# Reading an antibody interface with Nostoc ribonuclease 3

The target is the RNase III domain of Ribonuclease 3 1 from Nostoc sp.

Target sequence: MYKLLMFRDDKLLRRALTHRSYVNENPEEGEHNERLEFLGDAILNFLSGEYLYRSHPDRGEDELTRRRSALVDEKQLAKFAIEVGLDFKMRLGKGAIRDGGYQNPNLLSSTFEAVIGAYYLDNN

Starting antibody Fv, numbered sequentially along each chain: VH: EVQLVQSGAEVKKPGSSVKVSCKASGGFPDDARISWVRQAPGQGLEWMGVILPISGTTNYAQKFQGRVTITADESTSTAYMELSSLRSEDTAVYYCARDLDGTFALGSWGQGTLVTVSS VL: NFMLTQPHSVSESPGKTVTISCTRSSGSSGLYHVQWYQQRPGSAPTTVIYEVSKRPSGVPDRFSGSIDSSSNSASLTISGLKTEDEADYYCQSHEPGSWYAVFGGGTKLTVL

Predicted structure:
């Protein structure tokens, strides 16, 4: 939990936490987290696929695919996001906050993926 | 630096209500949370509840559920805590506090408001 | 939900080091994030440590925080103890996903 938020480059962590709604209201902030989310999605699919392949050598591709989808689905990633405290750390615009953005599973899961992408870049 | 300035001390009778105000001199940041914490004489800190002023979303400690109401007025950058059905054990200093950006920490505290409930 | 337990009092001489503990009562869950507040008599609390080990601007580096996941406890350490450090100290934490804060009972630090 704490390791995932321990960055050498604090600006990279800030970007991972920054939703497009915040940037829309604060253009000087720079880049939002969507490119990091894209990277993080790829990383999570790779790592979960690798784990399942190695852990279940007797299972067919259809079962492995179903298990991978469950490991990285929106609800599961939103739960992980809450466990690491992203519901308090997301940088959201006013409209997103009013709409309950801190508790929004889509925003939580997207931000978790972005943090994974950023953590990968900070460590590699 | 945001300063939180609270309303003055109050003396109340049992069974009445009190409403304490907390004004943020620099305004509320969009993501600010305002908590209310009380401290009875010689006792520790007791969390009462929190509001997210931009949405009006609140959460109250179970002990105060049904007796406490926390509100905020964005236009005046003021949060309010109202405690009803007062008892002598509600005698305390009531603090408002604003979170430190992106954390659970109560980073800025008001000066406190003494509420005395006397029979 | 959970409780945070602190020693009622600690004392130590000027120049020495003191550690104040904060232990969570719940089972397998670790402490999520721990804050420490200092309160001098007649004053509002002020934050001395947040997010386990971070110091707000203006807090001397002789204040440090740590966490021990194996014992579900956090510690505030004050080195080079000064008489002005005499105060009550409170730890505080939350459950993950909860806006519900829990304070420890407080520790009176006496500097002799």
């Amino acid at each position: 939990m704490y390791k995932l938020l321990m960055f050498r480059d604090d600006k990279l962590l800030r970007r991972a936490l920054t939703h497009r709604s915040y940037v829309n209201e604060n253009p000087e902030e720079g880049e939002h987290n969507e490119r990091l989310e894209f990277l993080g999605d790829a990383i999570l699919n790779f790592l979960s696929g690798e784990y399942l392949y190695r852990s279940h050598p007797d299972r067919g591709e259809d079962e492995l695919t179903r298990r991978r989808s469950a490991l990285v689905d929106e609800k599961q990633l939103a739960k992980f996001a809450i466990e690491v405290g992203l519901d308090f750390k997301m940088r959201l615009g006013k409209g997103a906050i009013r709409d309950g953005g801190y508790q929004n599973p889509n925003l939580l899961s997207s931000t978790f993926e972005a943090v994974i992408g950023a953590y990968y870049l900070d460590n590699n | 630096e945001v300063q939180l300035v609270q309303s003055g001390a109050e003396v109340k009778k049992p069974g009445s209500s009190v409403k304490v105000s907390c004004k943020a001199s620099g305004g509320f940041p969009d993501d600010a949370r305002i908590s209310w914490v009380r401290q009875a004489p010689g006792q520790g800190l007791e969390w009462m509840g929190v509001i997210l002023p931009i949405s009006g979303t609140t959460n109250y400690a179970q002990k105060f559920q049904g007796r406490v109401t926390i509100t905020a007025d964005e236009s005046t950058s003021t949060a309010y805590m109202e405690l009803s059905s007062l008892r002598s054990e509600d005698t305390a200093v009531y603090y408002c506090a604003r979170d430190l950006d992106g954390t659970f920490a109560l980073g800025s505290w008001g000066q406190g408001t003494l509420v005395t409930v006397s029979s | 939900n959970f409780m945070l337990t602190q020693p009622h009092s600690v004392s130590e001489s000027p120049g020495k080091t003191v550690t104040i503990s904060c232990t969570r009562s719940s089972g397998s869950s670790g402490l999520y994030h721990v804050q420490w507040y200092q309160q001098r008599p007649g004053s509002a609390p002020t934050t001395v440590i947040y997010e386990v080990s971070k110091r707000p601007s203006g807090v001397p580096d002789r204040f440090s925080g740590s966490i021990d996941s194996s014992s579900n406890s956090a510690s505030l350490t004050i080195s080079g103890l000064k008489t002005e450090d005499e105060a009550d100290y409170y730890c505080q934490s939350h459950e993950p996903g909860s806006w519900y804060a829990v304070f420890g009972g407080g520790t009176k630090l006496t500097v002799l």

All structures and outcomes here are computed rather than measured, so read every binding effect as a prediction.

## The CDR3 loops around target Phe88

Would changing light-chain tryptophan 99 to methionine make the antibody hold on more firmly?

Prediction: No, far less firmly. In the starting design, our first reference, this CDR-L3 tryptophan rests against target Phe88. With methionine, the antibody cannot be placed reliably, suggesting that a flexible chain is a poor substitute for a broad ring. Tryptophan stays.

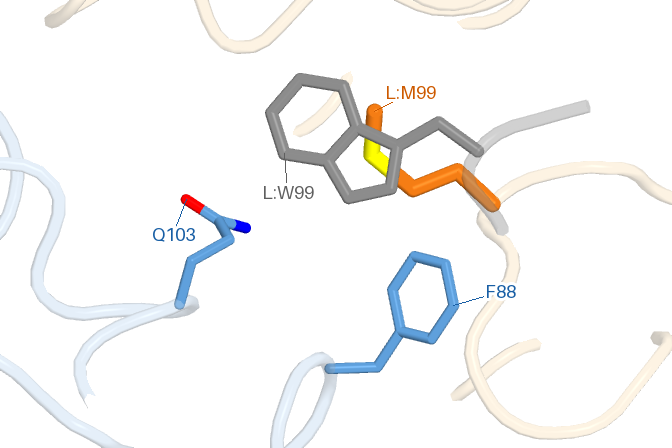
Light-chain tryptophan 99 to methionine near target Phe88 and Gln103, with the old side chain gray, the new one orange and target residues blue. Throughout, dashed lines are the polar contacts of just the one model drawn; the text counts only contacts that most of the models share.

Does heavy-chain glycine 102 to arginine, with light-chain histidine 94 to valine, help or harm binding?

Prediction: It helps, and this variant becomes the reference. The CDR-H3 glycine offers a backbone hydrogen bond to target Lys89; arginine instead lies against target Lys89 and Arg91. The added surface may outweigh repulsion from Arg91. Neither residue at light-chain 94 makes steady contact, but that substitution could still contribute.

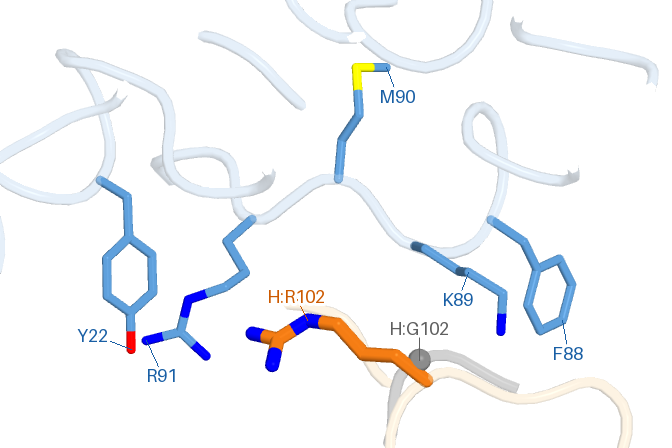
Heavy-chain glycine 102 to arginine, with target Lys89, Met90 and Arg91.

Is binding better or worse after heavy-chain phenylalanine 104 to valine and light-chain histidine 33 to leucine?

Prediction: Neither, it should be similar. Valine keeps contact with target Phe88 but not Gly85, while leucine loses histidine's faint contacts with target Val84 and Lys89. The large CDR-H3 ring seems dispensable. The reference stands.

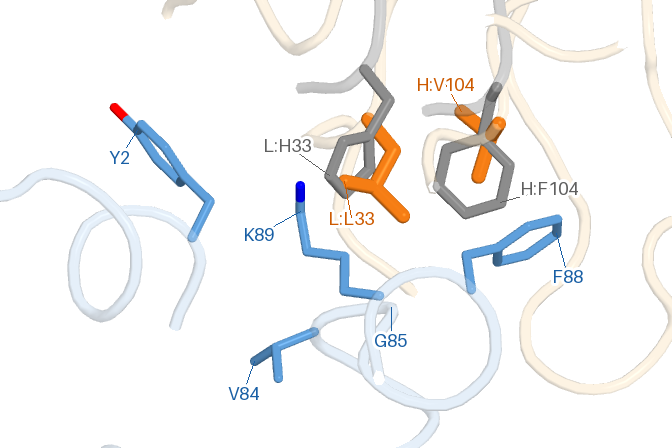
Heavy-chain phenylalanine 104 to valine and light-chain histidine 33 to leucine, with target Val84, Gly85, Phe88 and Lys89.

Does a variant with heavy-chain threonine 57 to leucine and light-chain tryptophan 99 to phenylalanine gain or lose affinity?

Prediction: It loses a great deal and is dropped. The threonine has no steady contact, whereas the reference's tryptophan meets target Phe88 and hydrogen-bonds to target Asp87. Phenylalanine is smaller and lacks the ring NH, which may matter, though the variant's pose is too uncertain to inspect.

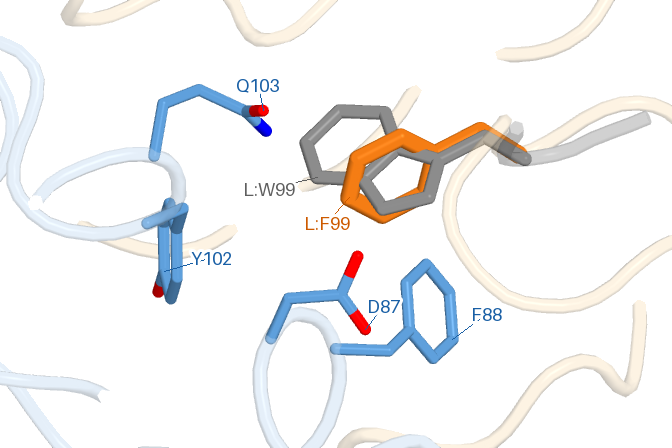
Light-chain tryptophan 99 to phenylalanine, with target Asp87 and Phe88.

## The flanks at target Ile97 and Tyr2

Would heavy-chain leucine 52 to tyrosine, plus light-chain tyrosine 32 to phenylalanine, give a firmer hold?

Prediction: No, a weaker one. In CDR-H2, leucine touches target Ile97 and Tyr102, but tyrosine reaches only Tyr102. In CDR-L1, phenylalanine loses the contact with target Tyr2. Either loss of packing could be responsible, and neither substitution is kept.

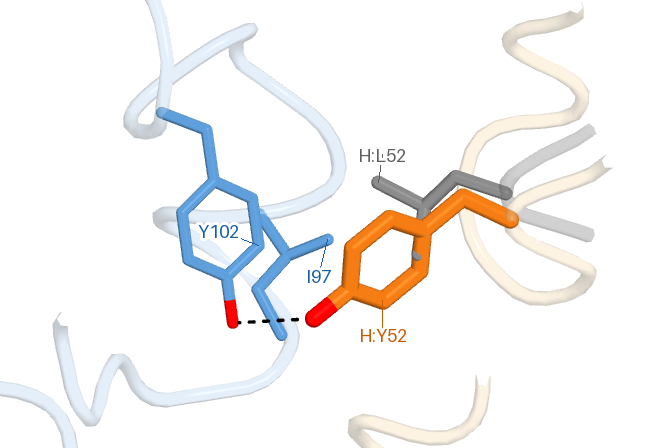
Heavy-chain leucine 52 to tyrosine, with target Ile97 and Tyr102.

Do heavy-chain aspartate 31 to asparagine and light-chain tyrosine 32 to asparagine help or harm?

Prediction: They help, and both join the reference. Light-chain Asn32 keeps the contact with target Tyr2 and adds a hydrogen bond to it, while light-chain His33 gains one to the backbone of target Glu83. Heavy-chain 31 sheds its charge and still only grazes target Ile97 and Tyr102. The new bonds are a plausible cause, but neither substitution is isolated.

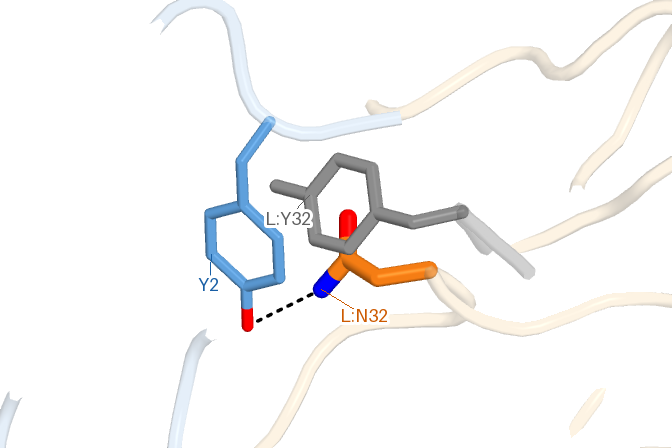
Light-chain tyrosine 32 to asparagine, with target Tyr2.

Does the antibody bind better or worse with heavy-chain aspartate 30 to glutamate and heavy-chain isoleucine 54 to glutamate?

Prediction: Far worse, apparently. The aspartate forms a salt bridge with target Lys94, and the isoleucine sits against target Lys94, Ile97 and Arg98. No dependable pose emerges afterward. Despite its positive charges, this helix may prefer a nonpolar partner along its hydrocarbon surfaces. The reference is unchanged.

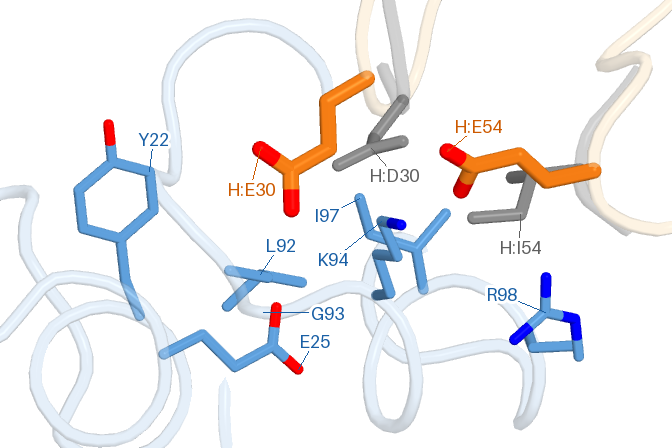
Heavy-chain aspartate 30 and isoleucine 54 to glutamate, laid onto the reference pose beside target Lys94, Ile97 and Arg98.

## The target stretch from Ile82 to Arg91

Is affinity gained or lost with heavy-chain arginine 33 to valine and light-chain tryptophan 99 to leucine?

Prediction: Much is lost, so both are discarded. Each original residue leans on target Phe88, and the tryptophan also engages target Asp87 and Tyr102. The variant has no trustworthy placement, echoing the other tryptophan replacements, although losing arginine may add to the damage.

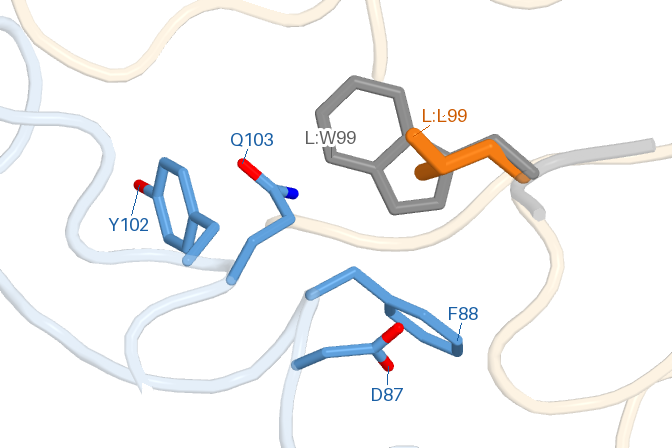
Light-chain tryptophan 99 to leucine, with target Asp87, Phe88 and Tyr102.

Would the hold be firmer after reverting heavy-chain asparagine 31 to aspartate and heavy-chain arginine 102 to glycine?

Prediction: No, less firm. Glycine recovers its backbone bond to target Lys89 but gives up arginine's packing against Lys89 and Arg91, and light-chain His33 loses contact with target Tyr2. Heavy-chain 31 remains peripheral, so arginine's absence looks the likelier cause. The reference stays.

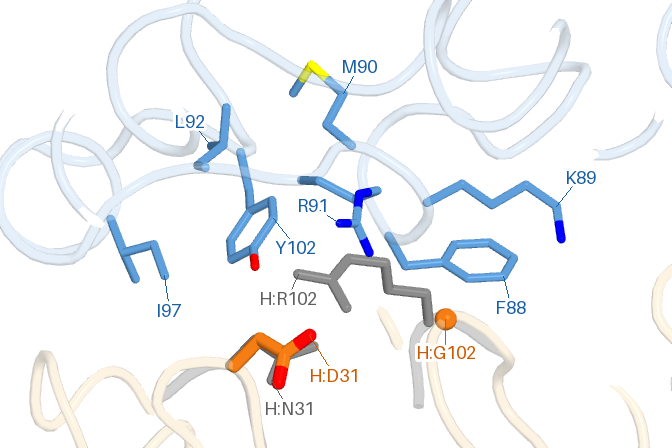
Heavy-chain arginine 102 to glycine and asparagine 31 to aspartate, with target Lys89, Arg91, Ile97 and Tyr102.

Does light-chain proline 96 to leucine help or harm?

Prediction: Neither, really. The CDR-L3 proline skims target Ile82 and Glu83. Leucine makes fuller contact with Glu83, but light-chain Trp99 loses its hydrogen bond to target Asp87, perhaps an even trade. Proline is retained.

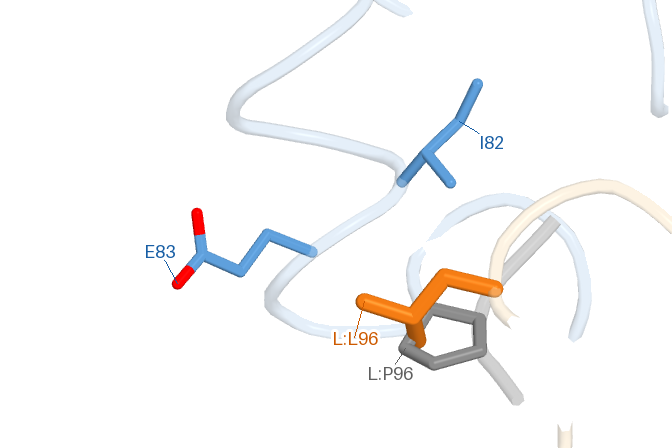
Light-chain proline 96 to leucine, with target Ile82 and Glu83.

Would binding be better or worse after heavy-chain arginine 33 to tryptophan and light-chain histidine 33 to tyrosine?

Prediction: About the same, so neither is adopted. Tyrosine adds target Met1 and Lys89 to histidine's contacts and shifts its hydrogen bond from the backbone of target Glu83 to that of Val84. Light-chain Asn32 also gains a backbone bond with target Met1. However, tryptophan only brushes target Phe88 and Tyr102, and losing arginine's closer fit on Phe88 may offset those gains.

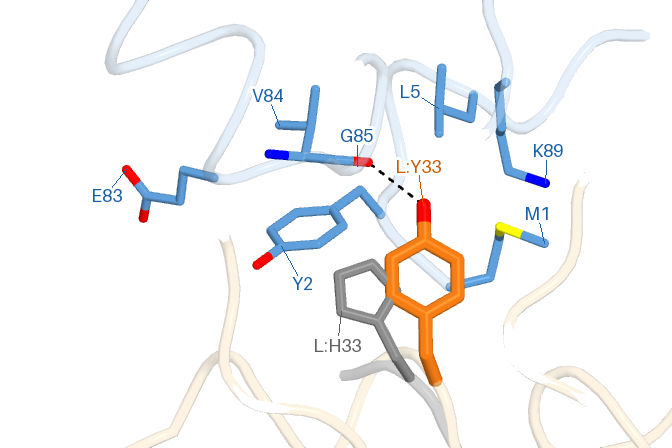
Light-chain histidine 33 to tyrosine, with target Met1, Tyr2, Val84 and Lys89.

Does the variant with heavy-chain arginine 102 to glutamate and heavy-chain threonine 103 to leucine gain or lose affinity?

Prediction: It loses heavily and is set aside. Glutamate might seem a natural partner for target Lys89 and Arg91, which arginine contacts, yet no convincing pose results. The threonine only grazes target Phe88, but a bulkier leucine could disturb the loop, so charge cannot be singled out.

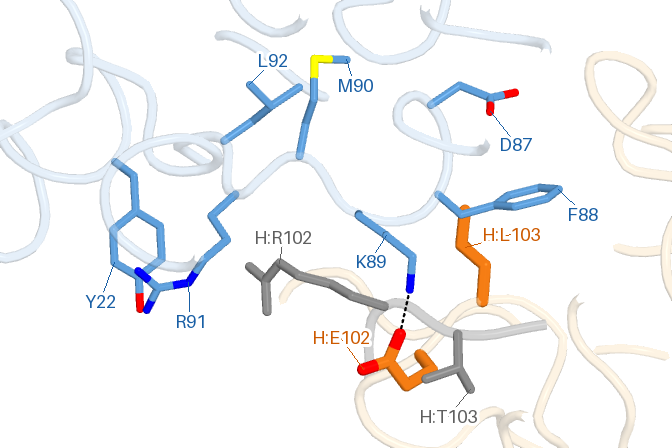
Heavy-chain arginine 102 to glutamate and threonine 103 to leucine, with target Phe88, Lys89 and Arg91.

## CDR-H2 and the CDR3 loops

Would heavy-chain serine 55 to valine make the antibody hold on more firmly?

Prediction: No, far less firmly. Serine lightly touches target Ile97 and Arg98. Valine presses against both, while heavy-chain Leu52 loses its contact with Ile97. The branched side chain may crowd CDR-H2 out of position. Serine stays.

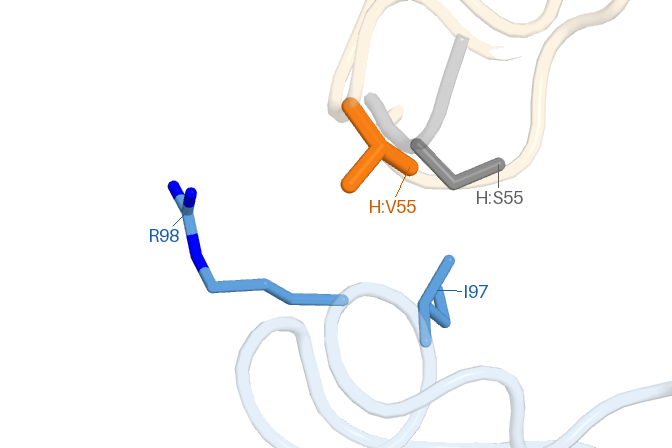
Heavy-chain serine 55 to valine, with target Ile97 and Arg98.

Does heavy-chain phenylalanine 104 to glycine help or harm?

Prediction: It helps greatly and gives a new reference. The ring lies against target Gly85 and Phe88, whereas glycine scarcely reaches Phe88. Yet light-chain Val94 now meets Phe88, and heavy-chain Arg102 exchanges packing for a backbone hydrogen bond to target Lys89. Removing bulk probably lets the neighboring loops settle, even though heavy-chain Asp30 loses its salt bridge to target Lys94 and light-chain His33 leaves target Tyr2.

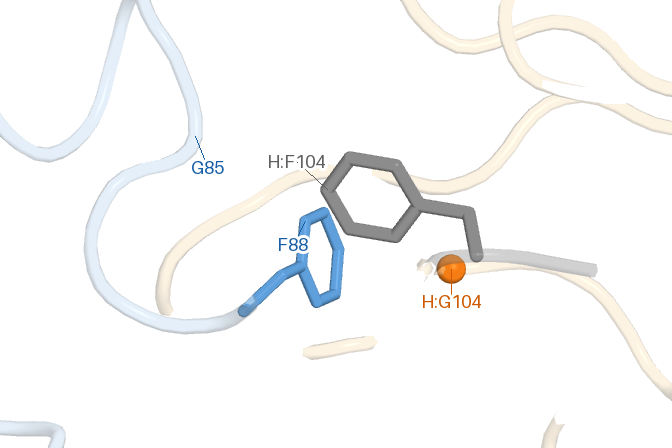
Heavy-chain phenylalanine 104 to glycine, with target Gly85 and Phe88.

Is binding better or worse after heavy-chain isoleucine 54 to leucine and heavy-chain arginine 102 to tyrosine?

Prediction: Neither, it should be similar. Leucine preserves the contacts with target Lys94, Ile97 and Arg98. Tyrosine keeps the backbone bond to target Lys89 and lies against Lys89 and Arg91. It loses a hydrogen bond to the backbone of target Met90, perhaps balanced by relief of charge repulsion. The reference stands.

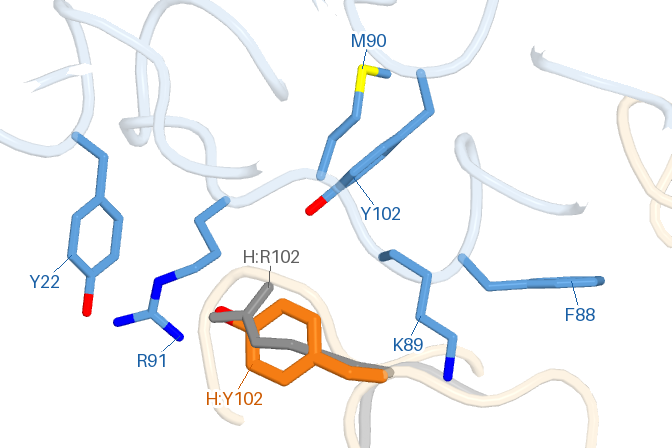
Heavy-chain arginine 102 to tyrosine, with target Lys89, Met90 and Arg91.

Is affinity gained or lost with heavy-chain serine 55 to glutamate and light-chain proline 96 to arginine?

Prediction: Much is lost, and the variant is dropped. Glutamate keeps serine's contact with target Arg98 and adds Gly100. Arginine hydrogen-bonds to target Tyr2 and the Glu83 backbone but abandons Gly85 and Phe88, which proline now covers in the reference. Light-chain Trp99 also loses target Gln103. The new bonds apparently cannot repay lost central packing or crowding in CDR-H2.

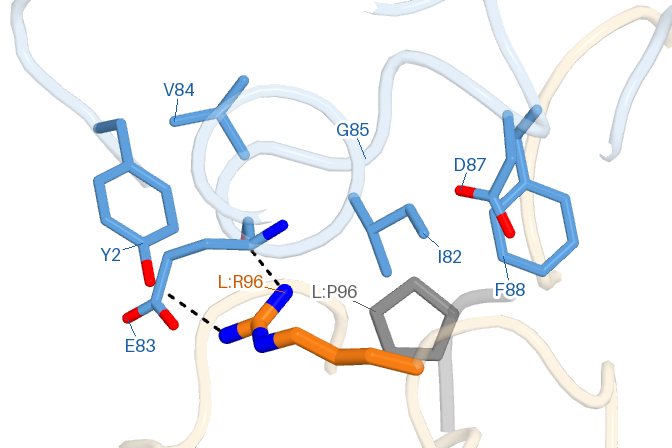
Light-chain proline 96 to arginine, with target Tyr2, Ile82, Glu83 and Phe88.

Would heavy-chain glycine 104 to methionine, with light-chain glycine 97 to arginine, give a firmer hold?

Prediction: No, a far weaker one, so both glycines stay. Light-chain Gly97 makes backbone hydrogen bonds to target Asp87 and Gln103, while arginine merely brushes target Ile82. Methionine settles on target Phe88, but light-chain Val94 loses that contact and heavy-chain Arg102 loses its backbone bond to target Lys89. Bulk at either site could spoil the fit.

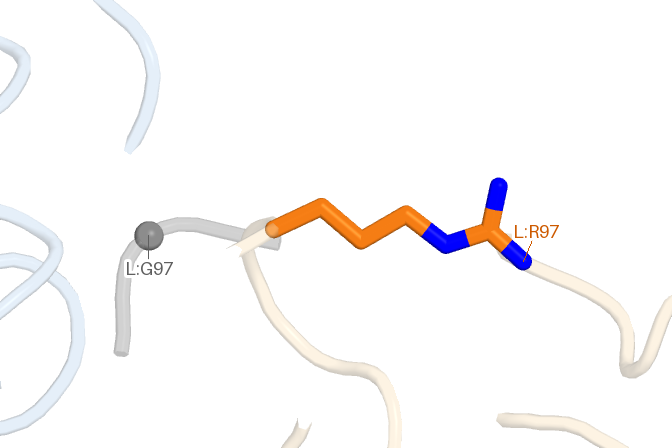
Light-chain glycine 97 to arginine, with the old binder laid onto the new pose and no target residue close enough to draw.

## What this target wants from a binder

The best design overall is: VH: EVQLVQSGAEVKKPGSSVKVSCKASGGFPDNARISWVRQAPGQGLEWMGVILPISGTTNYAQKFQGRVTITADESTSTAYMELSSLRSEDTAVYYCARDLDRTGALGSWGQGTLVTVSS VL: NFMLTQPHSVSESPGKTVTISCTRSSGSSGLNHVQWYQQRPGSAPTTVIYEVSKRPSGVPDRFSGSIDSSSNSASLTISGLKTEDEADYYCQSVEPGSWYAVFGGGTKLTVL

It carries heavy-chain Asn31, Arg102 and Gly104 with light-chain Asn32 and Val94. It is predicted to bind far better than the start, through a confidently modeled interface.

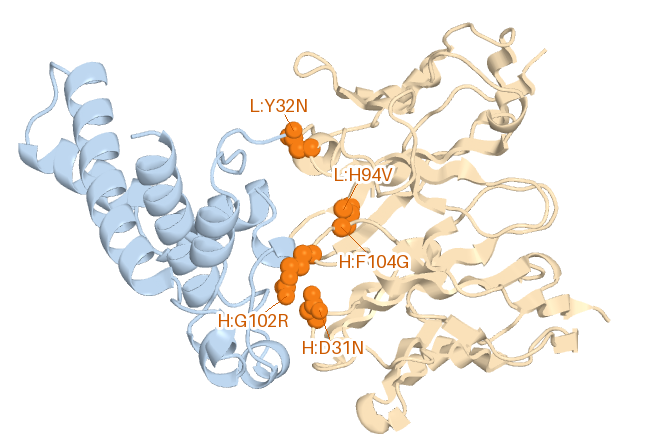
The final complex, with the target pale blue, the binder pale orange and side chains that differ from the start as orange spheres.

The predictions favor an interface centered on target Phe88, surrounded by light-chain Val94, Pro96 and Trp99 and heavy-chain Arg33. Tryptophan supplies a broad ring and a hydrogen bond to target Asp87, and every variant lacking it fares far worse. Nearby, the models favor room: glycine at heavy-chain 104 is the only gain isolated by a single substitution, and light-chain Gly97 bonds through its backbone.

On the flanks, they favor aliphatic residues at heavy-chain 52 and 54 against target Ile97, a small serine at heavy-chain 55, and arginine or tyrosine at heavy-chain 102 along target Arg91. Light-chain Asn32 provides a polar partner for target Tyr2, and light-chain Glu51, never varied, pairs with target Lys89. Most of these preferences rest on paired substitutions and remain tentative.

The predictions argue against crowding the small positions, adding glutamate merely because a positive charge is near, and valuing a new contact without checking what its neighbors lose.